The target is hypoxanthine phosphoribosyltransferase from Leptospira.

Target sequence: MKALFSEERIHNRVDELGREISRDFLGKELILIGVLNGGFIFTADLCRSIAIPHEIDFIGASSYGDEKESSGKIEYTKFLKRSIKGKSVLIVEDIVDTGRTLEFLVNDLMKHQPLSLKIAALFWKKEKANPHLYVDYYGFEIGDEYLVGYGLDHAGMYRNLPYVASLEPDDSKDD

Starting nanobody, numbered sequentially along the chain: QVQLQESGGGLVQAGGSLRLSCAASGNTRGMSIMGWYRQAPGKEREFVAAILLGGELNYADSVKGRFTISRDNAKNTVYLQMNSLKPEDTAVYYCASIRNDYWGQGTQVTVSS

The predicted pose of the binder on its target:
């Protein structure tokens, strides 16, 4: 396991994002929508760094076990409890790559007629980016690293690390 | 980085029609979800219509069957065809790139009884 982003580096970047979001959404009805499970720590820290009043809710969504059935086979594991109609929505993700699940969520949330919808991600694989799903607020650009920690998992493990690391091939084989 | 310019507003009698246009310039990557909103005096801005990812169309209940949203990607232009206009449709109409919170300056639509 190779550490890539220290706890301090993540904390400082989240504070920067929180200040930027606070400026951009001042005077708006902001609601954060954290995407479970991977986004729960980033959402918790980000909302505490946003200085303006706002609502928070969470959604859980998964592909049906894998990406083989990618055409619209997204299942909600947790629905929104709060209305987003007429509000400024900020989706909070841990990592965005091609964004198939996020694309579904964006389109589905838009059916509830928010005033606006933006995306925050702690990590963005910008080289793989879907042009329809660019990230409005991001912590760090990354390549093809397999990341764990700060909510990110491998087989349900490592979410609790206060830092982010890449898994080495030997680490992933211990499954 | 995207600039949105509405046109086609004006004064029209009830039952009439108008076609609004929204031309986008600049970095068009922000045009993935485009929509129309409107704001009447003393009221909050409200949703009218949007083109979602994959081309699905979404309309407010108050305009279904009367308004049609469409898009010409080659021209970076979104249209709102408004038929069977009512005095209640009187508002400033705003084009929006909803994903990016970009807004045009608006175009006035006035429907006289």
């Amino acid at each position: 396991m190779k550490a890539l982003f220290s706890e301090e580096r993540i904390h400082n970047r989240v504070d920067e994002l929180g200040r930027e979001i606070s400026r951009d959404f001042l005077g708006k009805e902001l609601i954060l929508i954290g995407v479970l499970n991977g986004g729960f720590i980033f959402t918790a820290d980000l909302c505490r760094s946003i200085a303006i009043p706002h609502e928070i809710d969470f959604i859980g969504a998964s592909s049906y076990g894998d990406e083989k059935e990618s055409s619209g086979k997204i299942e909600y594991t947790k629905f929104l409890k709060r209305s987003i109609k007429g509000k400024s929505v900020l989706i909070v993700e841990d990592i965005v790559d091609t964004g198939r699940t996020l694309e579904f969520l964006v389109n589905d949330l838009m059916k509830h007629q928010p005033l606006s919808l933006k995306i925050a991600a702690l990590f963005w694989k910008k080289e793989k980016a879907n042009p329809h799903l660019y990230v409005d607020y991001y912590g760090f650009e990354i390549g093809d690293e397999y990341l764990v920690g700060y909510g990110l998992d491998h087989a349900g493990m490592y979410r609790n690390l206060p830092y982010v690391a890449s898994l080495e091939p030997d680490d992933s084989k211990d499954d | 980085q995207v600039q949105l310019q509405e046109s086609g507003g004006g004064l029209v009698q009830a039952g009439g029609s108008l076609r609004l246009s929204c031309a986008a310039s600049g970095n068009t990557r922000g045009m993935s979800i485009m929509g129309w909103y409107r704001q009447a005096p003393g009221k909050e801005r409200e949703f009218v219509a949007a083109i979602l990812l994959g081309g699905e169309l979404n309309y407010a209940d108050s305009v279904k069957g009367r308004f049609t949203i469409s898009r010409d990607n080659a021209k970076n232009t979104v249209y709102l065809q408004m038929n069977s206009l009512k005095p209640e449709d009187t508002a400033v109409y705003y084009c929006a790139s909803i994903r990016n919170d970009y807004w045009g300056q608006g175009t006035q639509v006035t429907v006289s009884s």

All structures and outcomes here were computed rather than measured, with the effect of each change inferred from a predicted complex.

## Mutant 1: positions 32 and 101

With p.Ser32Met in CDR1 and p.Asp101Tyr in CDR3, the modelled interface deteriorated, and the starting design remained the incumbent. Ser32 had rested against target His132, whereas methionine found no stable partner. Tyr101 leaned on target Tyr134, but gave up the aspartate's salt bridge to target Lys28 and its contact with Ser116. The binder's Asn100 also lost its hydrogen bond to Tyr134.

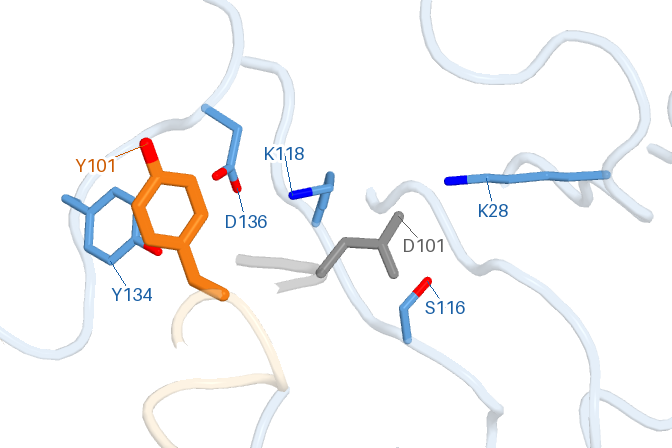
The p.Asp101Tyr edit near target Lys28, Ser116 and Tyr134, with the old side chain gray, the new one orange and target residues blue. These views use one predicted model apiece and draw its polar contacts as dashes; some don't hold up in repeat predictions, and the text doesn't count them.

## Mutant 2: position 29

The CDR1 edit p.Arg29Glu improved the modelled interface and was kept. Neither side chain touched the target consistently, so the benefit may have been indirect: the binder's Ser32 gained a hydrogen bond to the backbone of target His132.

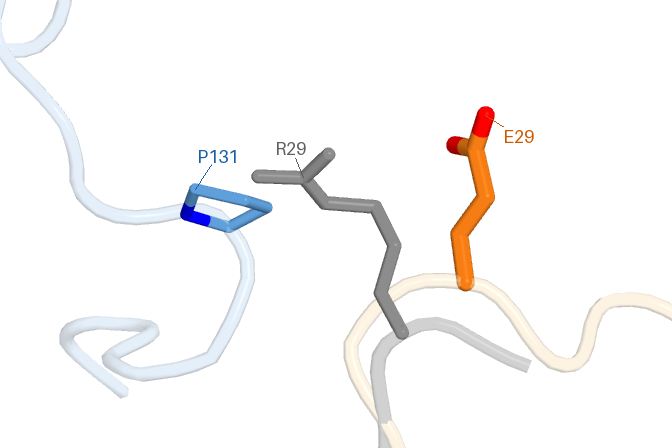
The p.Arg29Glu edit near target Pro131.

## Mutant 3: positions 52, 98 and 99

Combining p.Leu52Thr in CDR2 with p.Ile98Val and p.Arg99Glu in CDR3 made the modelled interface deteriorate sharply, and the incumbent stayed. No reliable binding arrangement emerged. Leu52 and Ile98 had both touched target Met110, and both became smaller. Arg99 had lain against target Leu117 and Ile119, hydrogen-bonded to the Tyr134 backbone and formed a salt bridge with Asp136. Glutamate would probably repel that aspartate, though no edit was tested alone.

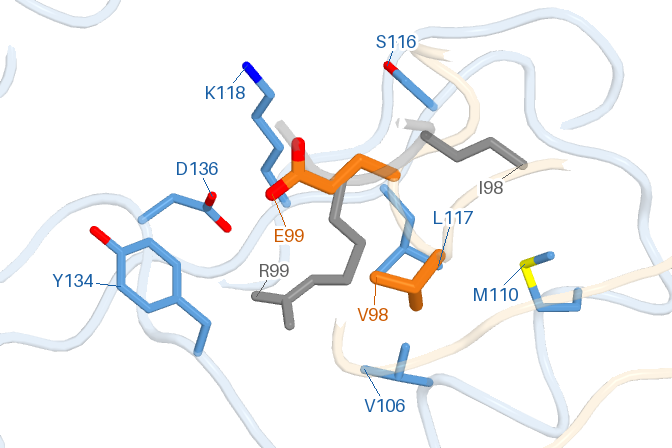
The p.Arg99Glu and p.Ile98Val edits near target Met110, Leu117, Tyr134 and Asp136.

## Mutant 4: positions 29 and 100

The pair p.Glu29Tyr and p.Asn100Ser improved the modelled interface, and both entered the incumbent. Where glutamate had made no lasting contact, Tyr29 settled against target Pro131, His132 and Tyr134, a ring-rich loop plausibly suited to an aromatic partner. In CDR3, Asn100 had only grazed target Lys118, and serine had no regular partner. The edits' separate shares are unknown.

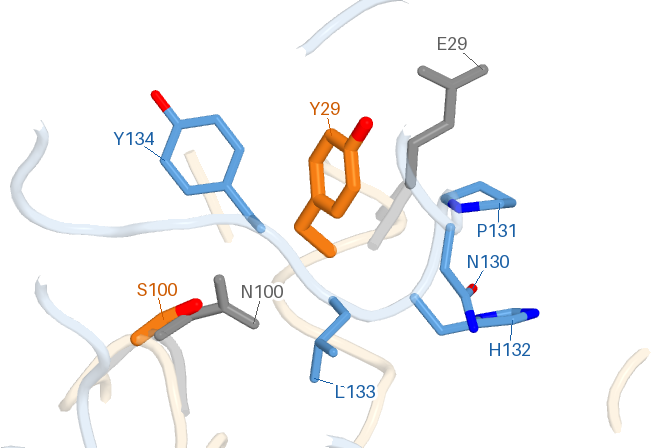
The p.Glu29Tyr and p.Asn100Ser edits near target Pro131, His132 and Tyr134, with the old binder laid onto the new pose.

## Mutant 5: positions 29, 58 and 98

After p.Tyr29Leu, p.Asn58Met and p.Ile98Thr, the modelled interface deteriorated, so none was kept. Leu29 lost the tyrosine's loop contacts. In CDR2, Met58 traded a hydrogen bond to the target's Met110 backbone for packing against Met110 and Lys111. Thr98 merely brushed target Met110 and Ser116, where isoleucine had sat firmly. Framework Tyr37 also lost its hydrogen bonds to the backbone of target Pro114 and Leu115.

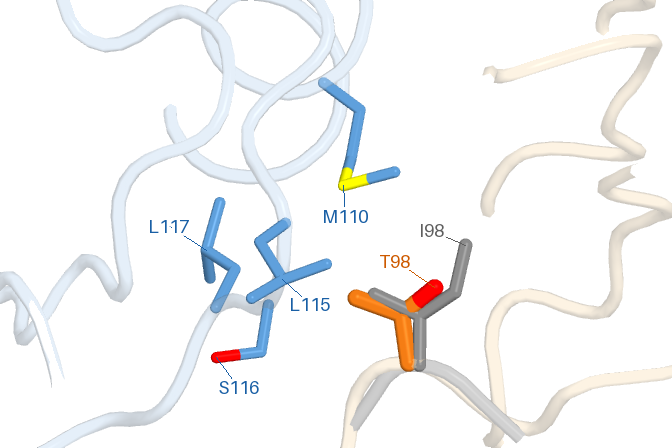
The p.Ile98Thr edit near target Met110, Leu115, Ser116 and Leu117.

## Mutant 6: position 54

In CDR2, p.Gly54Ser caused the modelled interface to deteriorate, and glycine stayed. The contacts do not explain this: the serine's backbone gained a hydrogen bond to target Asn107, and the binder's Leu52 reached target Lys111. The loop may prefer a backbone shape that glycine adopts more easily.

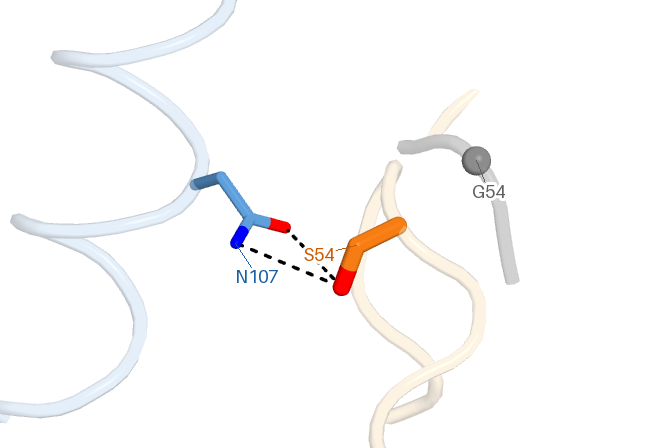
The p.Gly54Ser edit near target Asn107.

## Mutant 7: positions 56 and 58

With the CDR2 edits p.Glu56Ile and p.Asn58Trp, the modelled interface deteriorated badly, leaving the incumbent in place. Isoleucine removed the salt bridge to target Lys111 and only skimmed Asn107. Trp58 lay against that lysine but lost the asparagine's hydrogen bond to the target's Met110 backbone. Framework Tyr37 and Trp103 both let go of target Leu115, suggesting a disturbance beyond the edited loop.

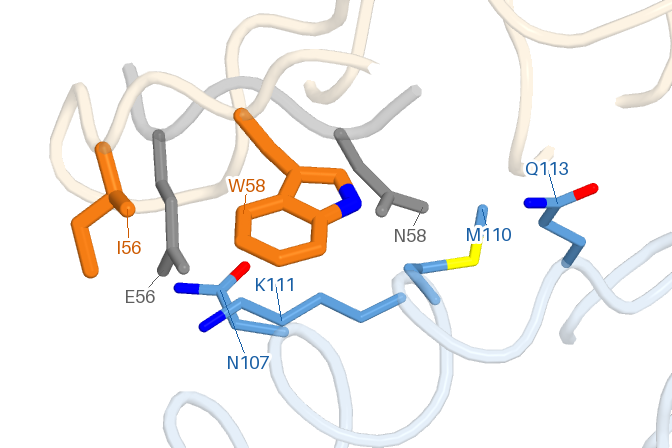
The p.Asn58Trp and p.Glu56Ile edits near target Asn107, Met110 and Lys111.

## Mutant 8: positions 33, 52 and 58

Together, p.Ile33Leu, p.Leu52Asn and p.Asn58Trp improved the modelled interface, and all three were carried forward. In CDR1, Leu33 kept the contact with target Met110. Asn52 replaced leucine's packing against target Asn107 and Met110 with a hydrogen bond to Asn107. Trp58 now spread across target Asn107, Met110 and Lys111, hydrogen-bonding to the Asn107 backbone, and framework Phe47 also reached Met110.

The same tryptophan had fared poorly in mutant 7, so its surroundings evidently mattered. Perhaps it needed Glu56 retained, or room made by the changes at 33 and 52.

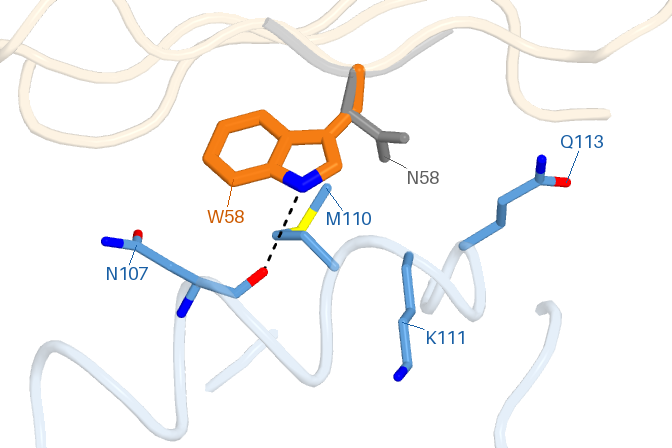
The p.Asn58Trp edit near target Asn107, Met110, Lys111 and Gln113.

## Mutant 9: positions 29, 53 and 98

The trio p.Tyr29Glu, p.Leu53Tyr and p.Ile98Asn brought a steep deterioration in the modelled interface and was dropped. The complex could not be modelled with confidence. Tyr29 had covered the target loop from Pro131 to Tyr134, and Leu53 in CDR2 had touched His132. Ile98 had nestled against target Met110 and Ser116 while its backbone hydrogen-bonded to that of Leu117. Polar asparagine probably suited that site poorly, though any of the three edits could have contributed.

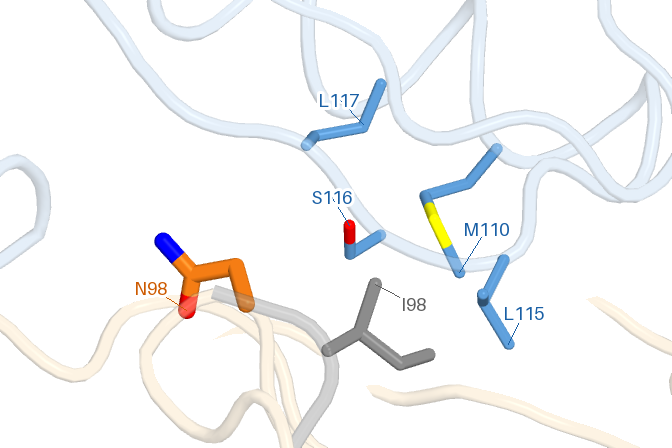
The p.Ile98Asn edit near target Met110, Ser116 and Leu117.

## Mutant 10: position 98

On its own, p.Ile98Leu made the modelled interface deteriorate severely, so isoleucine stayed. Leucine preserved the Met110 contact and the backbone bond to Leu117 on the target, but lost Ser116. That small difference hardly explains so large a drop. Isoleucine branches closer to the backbone, which may suit pairing with the target's strand.

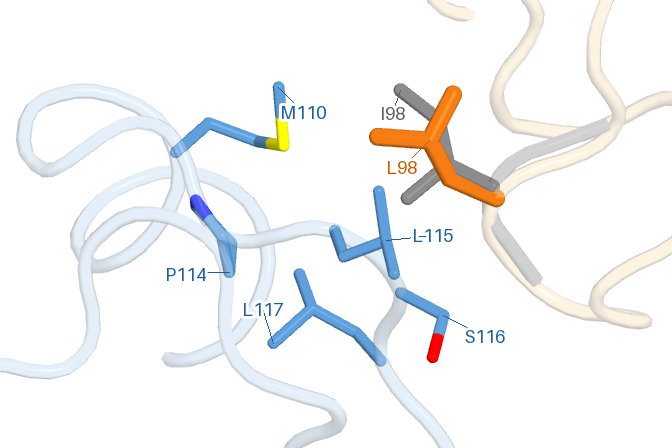
The p.Ile98Leu edit near target Met110, Ser116 and Leu117.

## Mutant 11: position 52

Under p.Asn52Tyr, the modelled interface deteriorated greatly, and the incumbent held. Asn52 had hydrogen-bonded to target Asn107, whereas the mutant had no dependable placement on the target. Both leucine and asparagine had been accommodated here, so the larger ring may have crowded the target's helix.

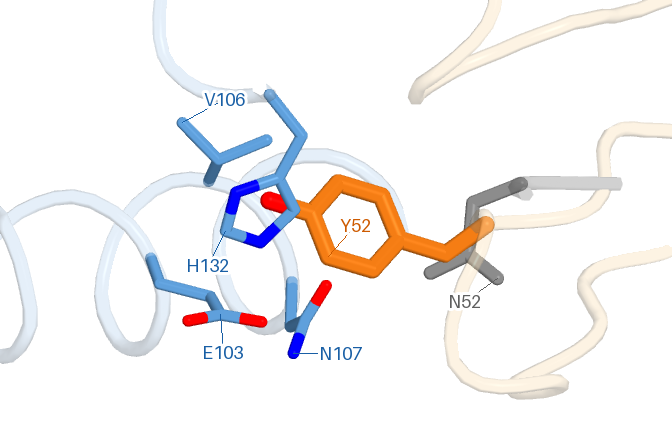
The p.Asn52Tyr edit near target Val106, Asn107 and His132.

## Mutant 12: position 53

The edit p.Leu53Ser left the modelled interface essentially unchanged and was not adopted. Leucine's contact with target His132 disappeared with nothing to replace it, suggesting that it contributed little.

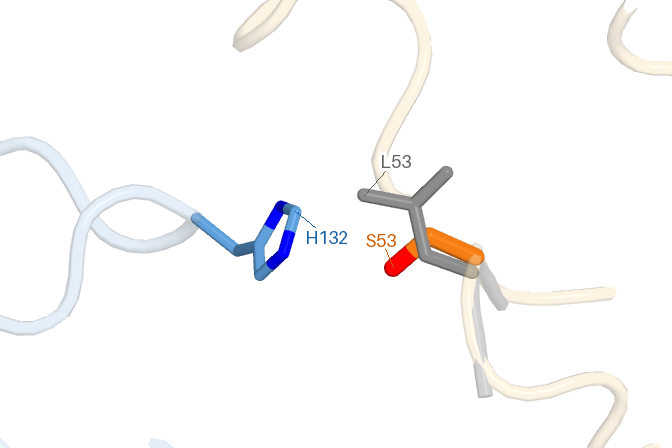
The p.Leu53Ser edit near target His132.

## Mutant 13: position 29

With p.Tyr29Lys, the modelled interface held roughly steady, and the incumbent kept its tyrosine. Lysine only grazed target Pro131 and Tyr134, where the ring had covered the whole stretch. Those extensive contacts were apparently dispensable in this design, which cautions against crediting tyrosine alone for mutant 4.

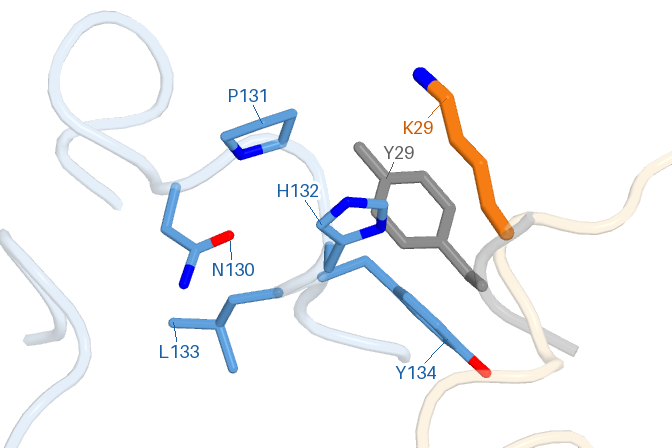
The p.Tyr29Lys edit near target Pro131, His132, Leu133 and Tyr134.

## Mutant 14: positions 32 and 58

Pairing p.Ser32Ala with p.Trp58Tyr led to a large deterioration of the modelled interface, and neither was kept. No trustworthy pose was found. Ser32 had only lightly touched target His132, while Trp58 had engaged Asn107, Met110 and Lys111. Losing the broad indole and its hydrogen-bonding NH seems the likelier cause, but the edits were not separated.

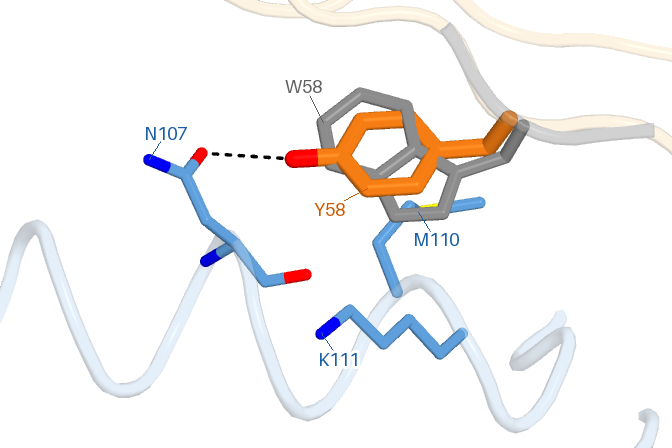
The p.Trp58Tyr edit near target Asn107, Met110 and Lys111.

## Mutant 15: position 98

Tried alone, p.Ile98Thr sent the modelled interface into marked deterioration and was discarded. Isoleucine's fit against target Met110 and Ser116 gave way to an uncertain pose. Threonine shares its branching but is smaller and polar. Taken with the leucine result, this suggests that the site needs both isoleucine's shape and its hydrophobic bulk.

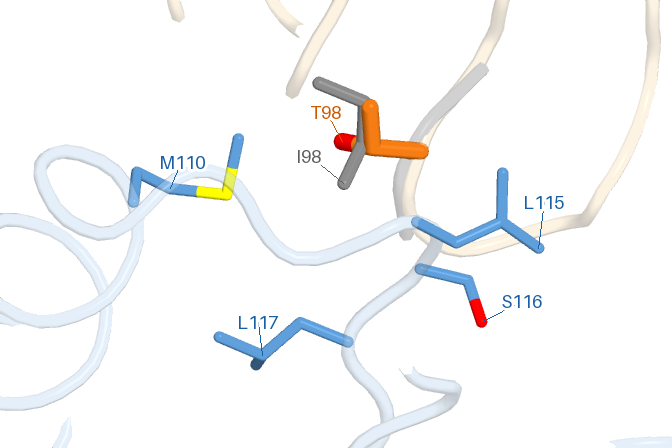
The p.Ile98Thr edit near target Met110, Leu115, Ser116 and Leu117.

## Mutant 16: position 33

When p.Leu33Ile restored the original residue, the modelled interface deteriorated, so leucine stayed. Both isomers touched target Met110, and the contacts do not explain the preference. The reversal did show that Leu33 itself helped in this setting.

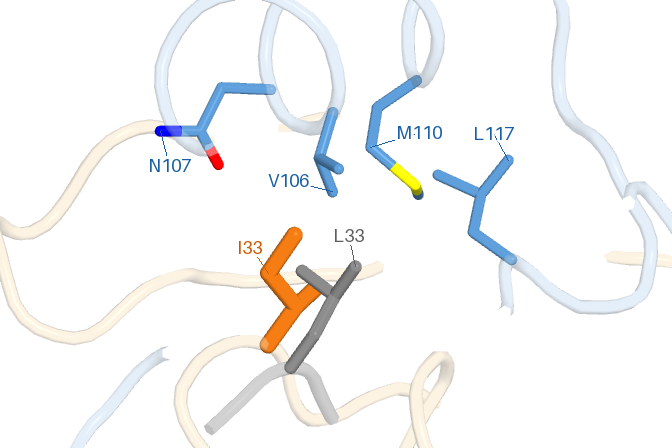
The p.Leu33Ile edit near target Val106, Asn107, Met110 and Leu117.

## What this target wants

Mutant 8 was the best design, with a confidently modelled interface that was greatly improved over the start. It carried p.Arg29Tyr, p.Ile33Leu, p.Leu52Asn, p.Asn58Trp and p.Asn100Ser.

Final sequence: QVQLQESGGGLVQAGGSLRLSCAASGNTYGMSLMGWYRQAPGKEREFVAAINLGGELWYADSVKGRFTISRDNAKNTVYLQMNSLKPEDTAVYYCASIRSDYWGQGTQVTVSS

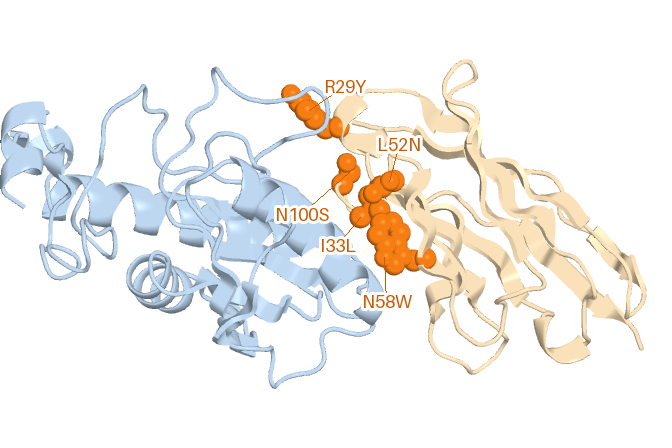
The final complex, with the target pale blue, the binder pale orange and side chains that differ from the start shown as orange spheres.

The predictions favor a hydrophobic cluster around target Met110, built from the binder's Leu33, Phe47, Trp58 and Ile98. Shape appears to matter, with leucine preferred at 33 and isoleucine strongly preferred at 98. A compact residue such as asparagine at 52 suits target Asn107, and Trp58 was favored in the company of Leu33, Asn52 and Glu56.

Around that cluster, the modelled interface rests on two salt bridges, from binder Arg99 to target Asp136 and from binder Asp101 to target Lys28, while framework Tyr37 and Trp103 hold target Leu115. These look worth preserving, although none was changed alone. Binder positions 29 and 53 seem more forgiving, tolerating lysine and serine respectively.

The predictions argue against leucine or threonine at binder position 98, tyrosine at 52 and serine at 54. Less directly, they also discourage removing the charges at 56, 99 and 101.